Q: A lysine sits between two cysteines in a loop of our target, zinc finger protein 346 from Hymenochirus. The binder is an antibody Fv.

The target reads: MADAFGSCGTAELPVGKEAVNRLIKENKHIFSDSQCKVCSAVLISESQKLAHYQSRKHANKYRRYMEIHQGEDFGLPKKLKTVS

The starting Fv reads: VH: DVQLQESGPSLVKPSQTLSLTCSVTGDSIDIEIWSWIRKFPGNRLEYMGFVNDNGQTDYNPSLKSRISITRDTSKNQYYLDLNSVTTEDTATYYCANVLGTYWGQGTLVTVSA VL: DIVLTQSPATLSVTPGNSVSLSCRASQSVSSDLHWYQQKSHESPRLLIKYASERLSGIPSRFSGSGSGTDFTLSINSVETEDFGMYFCQQLEQLPLTFGGGTKLEIK

The predicted pose of the binder on its target:
């Protein structure tokens, strides 16, 4: 099965506290300040939260999650693309 | 709105297991990390541990051999079991999310012969 | 464990005056420090998250400052409803820990 990850353009990562907080607010069913259900990550400190949600590892897993759940688009959410 | 309510016995004998339930209602229940915190006589607060909806836990090392925190997602409840209690476990027990934005009302548990 | 030392243990104030409550950590907690108010027979109420971010609904007379090891909760023009216990909590590392509290009482 061909992996579509390389054929999707690289989406811009959220940068900064405000961009991360917007990402969380718009995806409250899978993200919070204390955990990311997509990555099964527990994020107690603010530095852990920011490092996780700004990471490429998170963005890749989030993209895969969205592809599996047949989201409204086939890439990262629009808000992630507008943050850089 | 999220609401939390503790329930369970108010009196437990030494050497028994203290078992409490936290019932959670409202929005965003499944994304929060739920914790137990207790307040001793004299106003000392102690974090006991947490559980999330995937079953991941963390326990305060001071309690690790005695504590178990579990969750039943179908009932929106999570539970505290504290084994082998002594009178030093007398406290008001709270359930709360780990970041502290939601708290139950607290339940006083007295450990006495 | 990170130890949080709150001072003073008791602070007596006449309503209308301003006060500052101190929380000092045994090692850096960055800005991962929360402030709670707890009145008699009530649960803790989160006032300030991450050292300085006031929660919605908390009166503007409450403010938090500091980072690293030294933190302050300030209450400008104390009102009668403000009397009670105040606790700090660090969230930098597990286990999460609380300070011993400051009792704010009427002078």
């Amino acid at each position: 099965m061909a992996d579509a990850f390389g054929s999707c353009g690289t989406a811009e990562l959220p940068v900064g506290k405000e961009a991360v907080n917007r990402l969380i607010k718009e995806n409250k069913h899978i993200f919070s300040d204390s955990q990311c259900k997509v990555c099964s990550a527990v994020l107690i400190s603010e530095s852990q939260k920011l490092a996780h949600y700004q990471s490429r590892k998170h963005a890749n897993k989030y993209r895969r999650y969205m592809e599996i759940h047949q989201g409204e688009d086939f890439g990262l959410p629009k808000k992630l693309k507008t943050v850089s | 709105d999220v609401q939390l309510q503790e329930s369970g016995p108010s009196l437990v004998k030494p050497s028994q297991t203290l078992s409490l339930t936290c019932s959670v209602t409202g929005d965003s229940i499944d994304i929060e990390i739920w914790s137990w915190i207790r307040k001793f006589p004299g106003n000392r607060l102690e974090y006991m541990g947490f559980v999330n909806d995937n079953g991941q836990t963390d326990y305060n090392p001071s309690l690790k051999s005695r504590i178990s925190i579990t969750r039943d997602t179908s009932k929106n409840q999570y539970y505290l079991d504290l084994n082998s209690v002594t009178t030093e476990d007398t406290a008001t027990y709270y359930c709360a999310n780990v970041l502290g934005t939601y708290w139950g009302q607290g339940t006083l548990v007295t450990v006495s012969a | 464990d990170i130890v949080l030392t709150q001072s003073p243990a008791t602070l007596s104030v006449t309503p209308g005056n301003s006060v500052s409550l101190s929380c000092r950590a045994s090692q850096s907690v960055s800005s991962d420090l929360h402030w709670y108010q707890q009145k008699s027979h009530e649960s803790p109420r989160l006032l300030i998250k991450y050292a300085s971010e006031r929660l919605s609904g908390i009166p503007s007379r409450f403010s938090g400052s500091g980072s690293g090891t030294d933190f302050t909760l300030s209450i400008n023009s104390v009102e009668t409803e403000d009397f009670g216990m105040y606790f700090c909590q660090q969230l930098e590392q597990l286990p999460l820990t609380f300070g011993g509290g400051t009792k704010l009482e009427i002078k």

What are we working from?

A: An Fv with no reliable placement on the target. Every structure and binding verdict here comes from prediction, not measurement. Numbering runs sequentially along each chain, and residues without VH or VL are the target's. The baseline is the best design so far, and only improvements are carried forward.

Q: With no contacts to go on, do VH D53→T and VL L91→M weaken or strengthen the grip?

A: They weaken it, by prediction. The placement stays uncertain, so contacts offer no explanation.

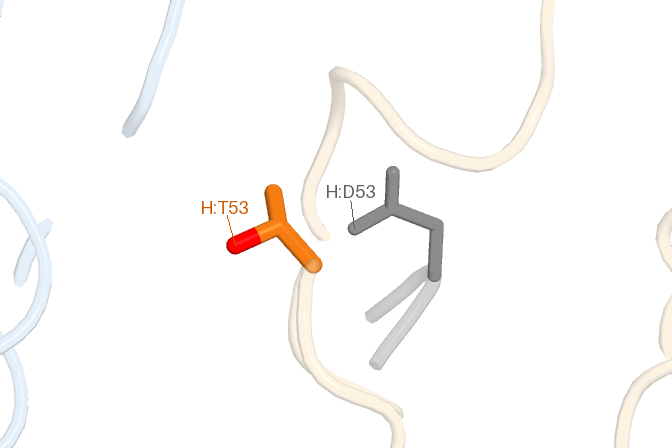
VH D53→T has no target residue near enough to draw; close-ups show old side chains gray, new ones orange and the target blue. These views use one predicted model apiece and draw its polar contacts as dashes; the text follows the consensus of the predictions, so the two can differ.

Q: Suppose that unplaced baseline carries VH D30→L, VH N52→K, VH D53→N and VL L96→P. Is it a poorer binder?

A: Yes, the prediction is poorer, again with no dependable structure to say why.

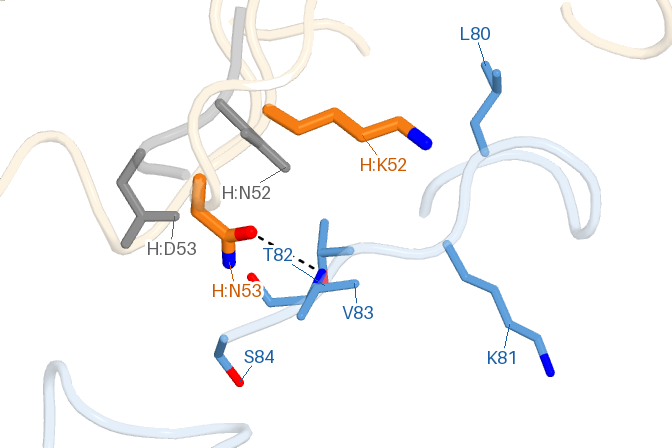
VH D53→N and VH N52→K appear with target L80 to S84.

Q: If it acquires VH L99→G and VL E92→Q instead, which way does binding move?

A: Upward, in the model, making a new baseline with a credible pose. VL Q92 grazes S45, while VH G99 makes no lasting contact. Less bulk in CDR-H3 or one less negative charge may let the Fv settle.

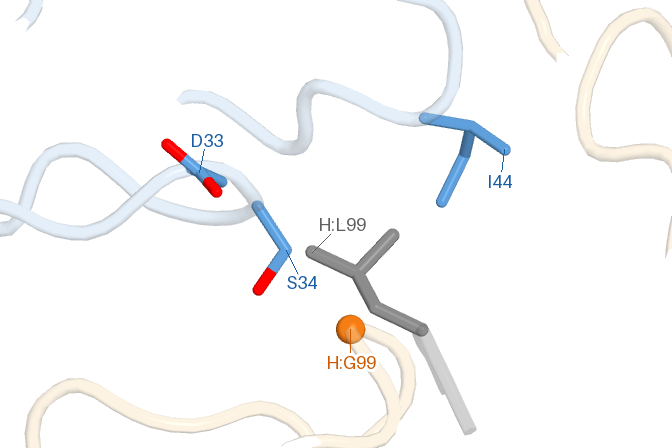
VH L99→G appears with target D33, S34 and I44.

Q: Now VH D53 forms a salt bridge with K37, VL Y50 rests on E46, VL Q92 grazes S45 and VL L96 brushes I44. What do VH D53→Y, VL Y50→I, VL Q92→H and VL L96→Y do to the grip?

A: They weaken the predicted grip greatly, and the pose becomes unreliable. Losing the charge partner for K37 is one plausible cause among four mutations.

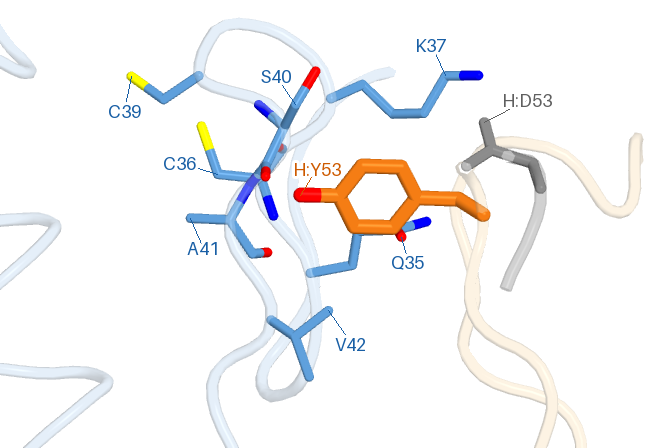
VH D53→Y is overlaid near target Q35, K37 and S40.

Q: VH D30 also pairs with K37 and makes a backbone hydrogen bond to Q35. Suppose we have VH D30→Q, plus VL Y50→D against E46. A poorer binder?

A: Yes, poorer as modelled, with no trustworthy pose. Glutamine cannot keep the salt bridge, and the new aspartate may repel E46.

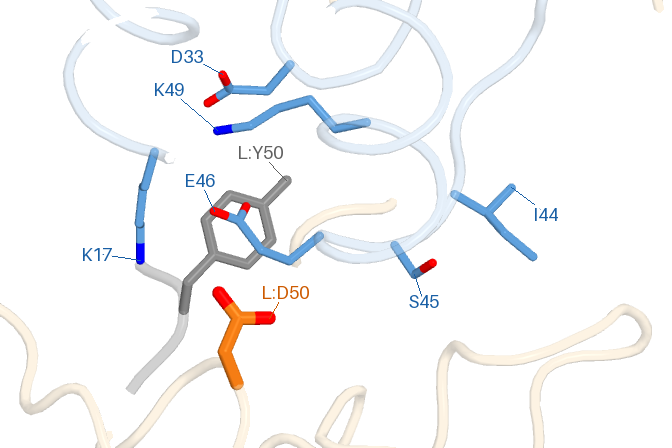
VL Y50→D appears with target K17, E46 and K49.

Q: VH S28 lies against H29, VH N54 grazes S40, and VL L91 brushes I44 and S45. VL D32 touches S45 and hydrogen-bonds to the E46 backbone. Where does binding go with VH S28→Y, VH N54→Y, VL D32→M and VL L91→F?

A: Far downward, the model says, and the placement becomes doubtful. Three added rings may crowd the interface, and methionine cannot replace aspartate's hydrogen bond.

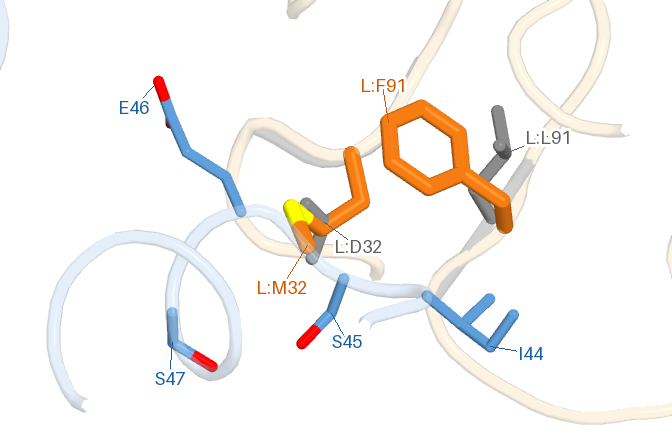
VL D32→M and VL L91→F are overlaid near target I44, S45 and E46.

Q: VH E32 lightly touches S32, S34 and Q35, while VL V29 has no regular partner. Do VH E32→R and VL V29→I loosen or tighten the hold?

A: The predicted hold is much looser, with no clear pose. A long, positive arginine may fit this polar loop badly, though such light contacts explain little.

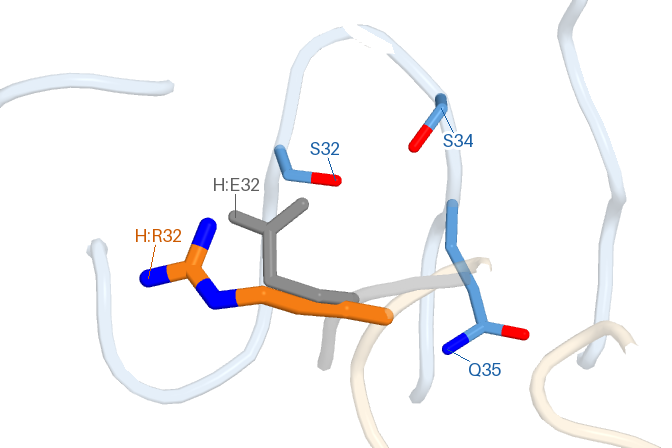
VH E32→R is overlaid near target S32, S34 and Q35.

Q: VH I31 nestles against I30, F31, S32 and K37, with backbone hydrogen bonds to S32 and Q35. Suppose VH I31→P comes with VL D32→E, beside S45 and E46. Is binding poorer?

A: Yes, far poorer by prediction, and the pose is uncertain. Proline has no backbone NH to donate and restricts loop shape, which makes it the likelier cause.

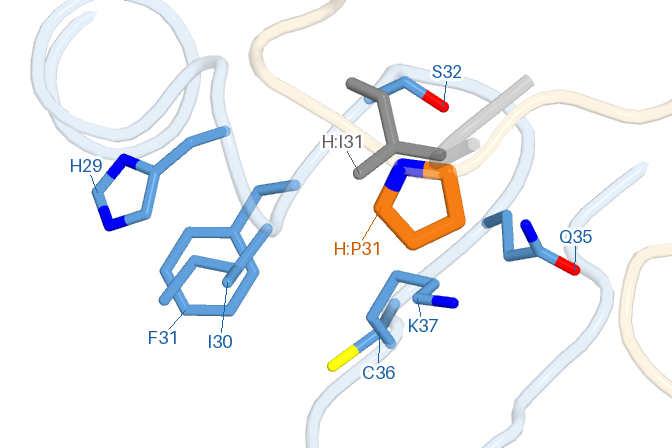
VH I31→P is overlaid near target I30, F31, S32 and Q35.

Q: VH F50 skims V42 and I44, and VH D53 holds K37. Which direction follows VH F50→M and VH D53→G?

A: Steeply downward in the prediction, leaving no firm placement. Glycine gives up the salt bridge and methionine removes a ring from a hydrophobic patch; either could matter.

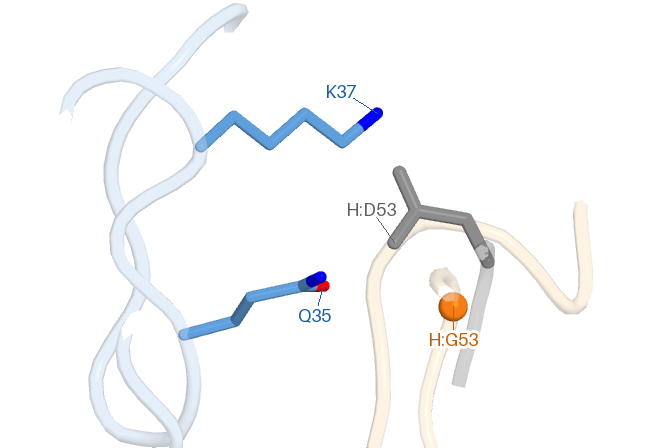
VH D53→G appears with target Q35 and K37.

Q: VH N52 just reaches Q35 and V42, and VH V98 just reaches I44. Do VH N52→Y and VH V98→L weaken or strengthen the grip?

A: They strengthen the modelled grip and join the baseline. VH Y52 packs against V42, and VH L98 brushes S34, V42 and I44. Better cover of the hydrophobic patch probably outweighs small losses, including a hydrogen bond from VH I31 to S32.

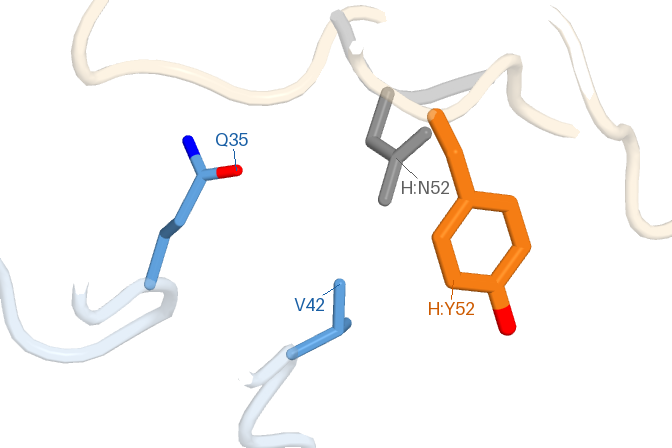
VH N52→Y appears with target Q35 and V42.

Q: VH Y52 rests on V42, VH N54 has no steady partner, VH G99 grazes S34, and VL L91 skims I44 and S45. Suppose we take VH Y52→N, VH N54→D, VH G99→Q and VL L91→K. A poorer binder?

A: No, a better one by prediction, and all four are kept. VH D54 gains a salt bridge to K37, VH N52 hydrogen-bonds to Q35, and VH Q99 grazes D33. VL K91 keeps leucine's light contacts. The new charge pair may more than offset a lost one between VL K49 and D33, but no mutation is isolated.

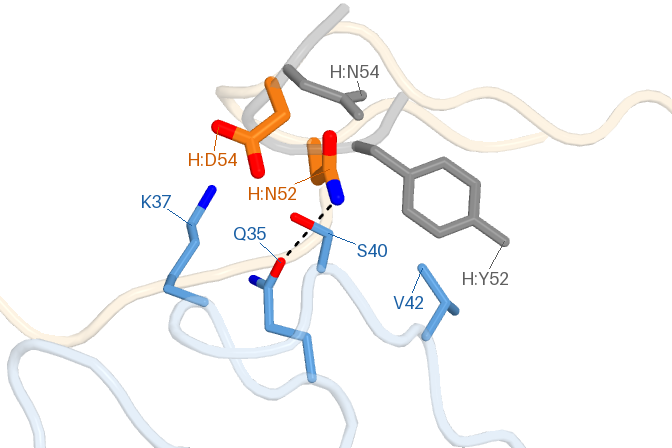
VH Y52→N and VH N54→D appear with target Q35, K37, S40 and V42.

Q: VH G26 makes no lasting contact, and VH I33 lies against S34, Q35 and V42. Where do VH G26→S and VH I33→T send binding?

A: Upward, as computed, giving the next baseline. VH S26 stays clear of the target, while VH T33 hydrogen-bonds to S34. The smaller, polar threonine may let its neighbours settle: VH F50 now packs against I44, and VH D53 gains a backbone hydrogen bond to Q35.

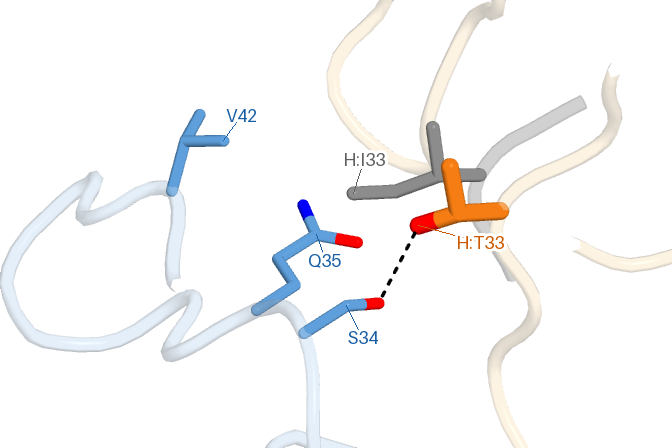
VH I33→T appears with target S34, Q35 and V42.

Q: VH I29 leans on H29, and VL D32 still bonds to the E46 backbone. Do VH I29→Y and VL D32→E weaken or strengthen the hold?

A: They weaken the predicted hold. VH Y29 only grazes K28 and H29, suggesting a worse fit. VL E32 keeps the hydrogen bond but also presses against E46, perhaps adding repulsion.

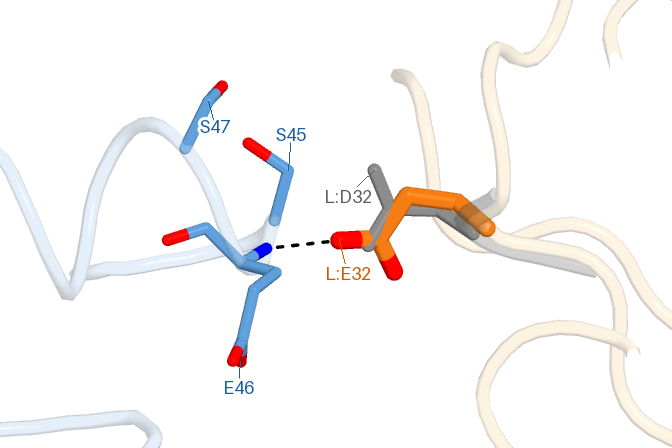
VL D32→E appears with target S45, E46 and S47.

Q: VH D30 now forms a salt bridge with K28, and VL K91 skims I44 and S45. Suppose VH D30→N and VL K91→Q are present. Is the binder poorer?

A: Yes, much poorer in the model. VL Q91 gains packing and a hydrogen bond to the I44 backbone, but VH N30 touches K28 without a salt bridge. The missing charge is the likelier cause.

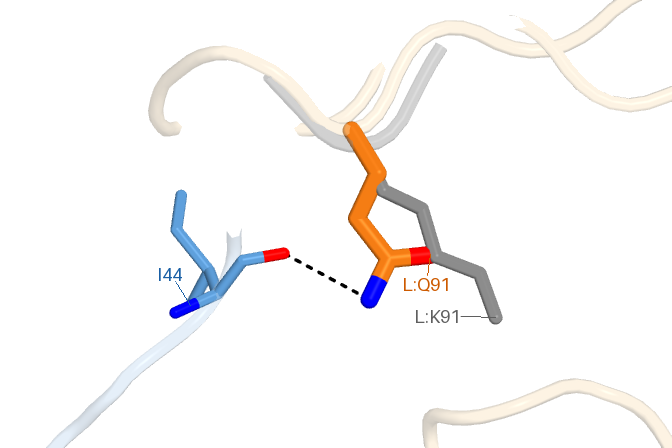
VL K91→Q appears with target I44.

Q: VH F50 covers V42 and I44, while VH D54 bonds to Q35 and pairs with K37. Which way do VH F50→L and VH D54→E move binding?

A: Sharply downward, by prediction, with no reliable pose. Both look conservative, so ring shape, the acid's reach, or both may matter.

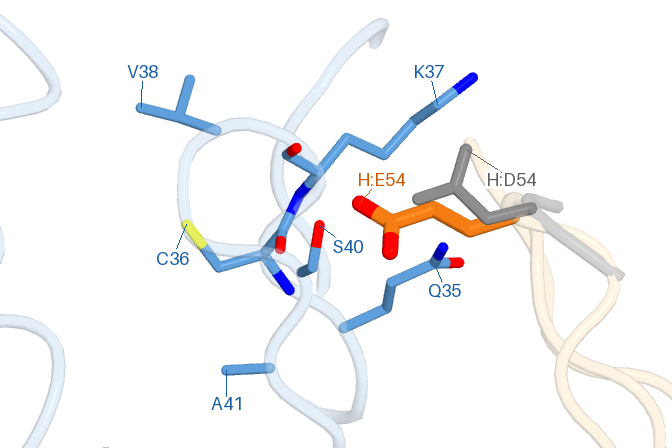
VH D54→E is overlaid near target Q35, K37 and S40.

Q: VH N52 sits against Q35, and VL L94 against I44. Do VH N52→D and VL L94→S loosen or tighten the grip?

A: They loosen the expected grip greatly, and the placement is unsure. Serine would leave I44 less covered, and another acid beside VH D53 and VH D54 may concentrate too much charge.

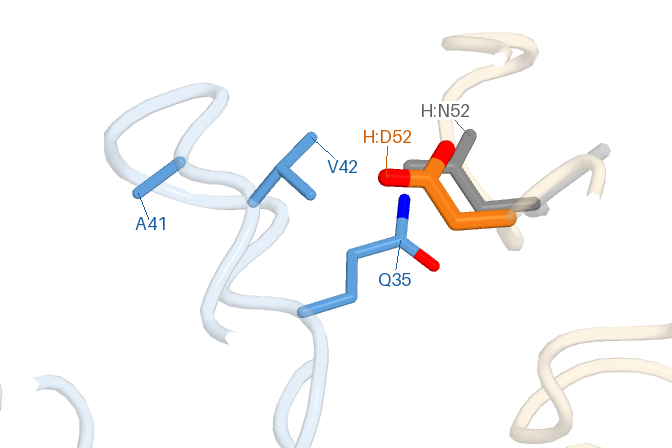
VH N52→D is overlaid near target Q35, A41 and V42.

Q: Suppose VH D54→N, facing Q35 and K37, comes with VL K91→L, beside I44 and S45. A poorer binder?

A: Yes, predicted to be poorer. VH N54 hydrogen-bonds to Q35 and S40 but loses the K37 salt bridge, and the one between VH D30 and K28 goes too. VL L91 keeps the same light contacts, so lost charge pairing probably explains more.

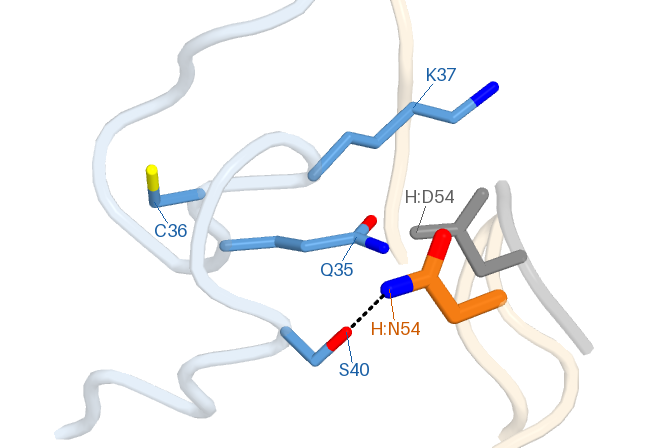
VH D54→N appears with target Q35, K37 and S40.

Q: VH D30 pairs with K28, VH D53 and VH D54 with K37, and VL Y50 rests on E46. Where does binding go with VH D30→L, VH D53→K, VH D54→N and VL Y50→F?

A: Far downward, as modelled. The Fv shifts to a different pose, with VH K53 and VH N54 at Q70, VL F50 on H69, and VH L30 unengaged. Removing three acids probably undoes the hold on both lysines.

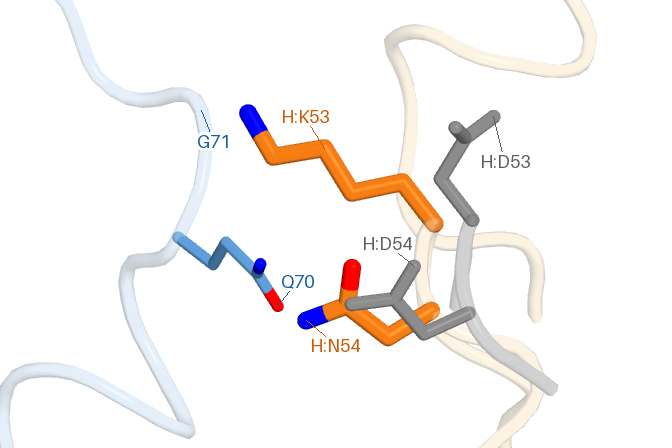
VH D53→K and VH D54→N appear with target Q70 and G71.

Q: Which design comes out best overall?

A: The one completed by VH G26→S and VH I33→T. It also carries VH N54→D, VH V98→L, VH L99→Q, VL L91→K and VL E92→Q. Its interface is confidently modelled, and its predicted binding is far better than at the start.

Its sequence is: VH: DVQLQESGPSLVKPSQTLSLTCSVTSDSIDIETWSWIRKFPGNRLEYMGFVNDDGQTDYNPSLKSRISITRDTSKNQYYLDLNSVTTEDTATYYCANLQGTYWGQGTLVTVSA VL: DIVLTQSPATLSVTPGNSVSLSCRASQSVSSDLHWYQQKSHESPRLLIKYASERLSGIPSRFSGSGSGTDFTLSINSVETEDFGMYFCQQKQQLPLTFGGGTKLEIK

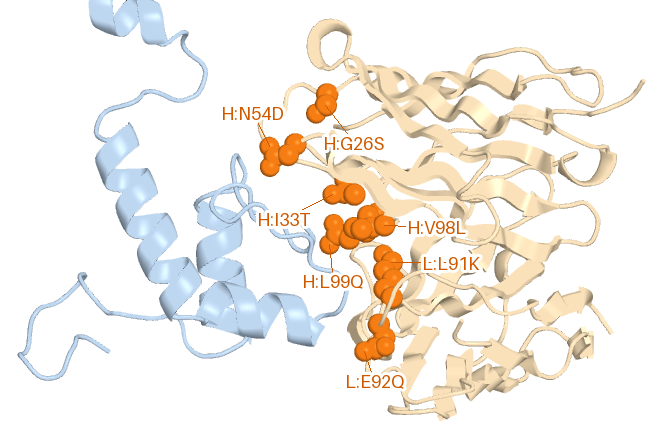
The final complex shows the target pale blue, the binder pale orange and side chains changed from the start as orange spheres.

Q: What does this target want from a binder?

A: The predictions favor short acids facing its lysines: VH D53 and VH D54 at K37, and VH D30 at K28. They favor hydrophobic cover, with VH I31 against H29 to S32, VH F50 over V42 and I44, and VL L94 on I44. Neutral polar side chains suit the loop between, with VH Q99 at D33, VH T33 at S34 and VH N52 at Q35. At the edge, VL D32 and VL Y50 meet E46, and VL E53 pairs with K17.

They disfavor neutralizing or lengthening the acids, proline at VH 31, trimming the hydrophobic cover, and more negative charge against E46. Since the mutations come in groups, each position's share remains an inference.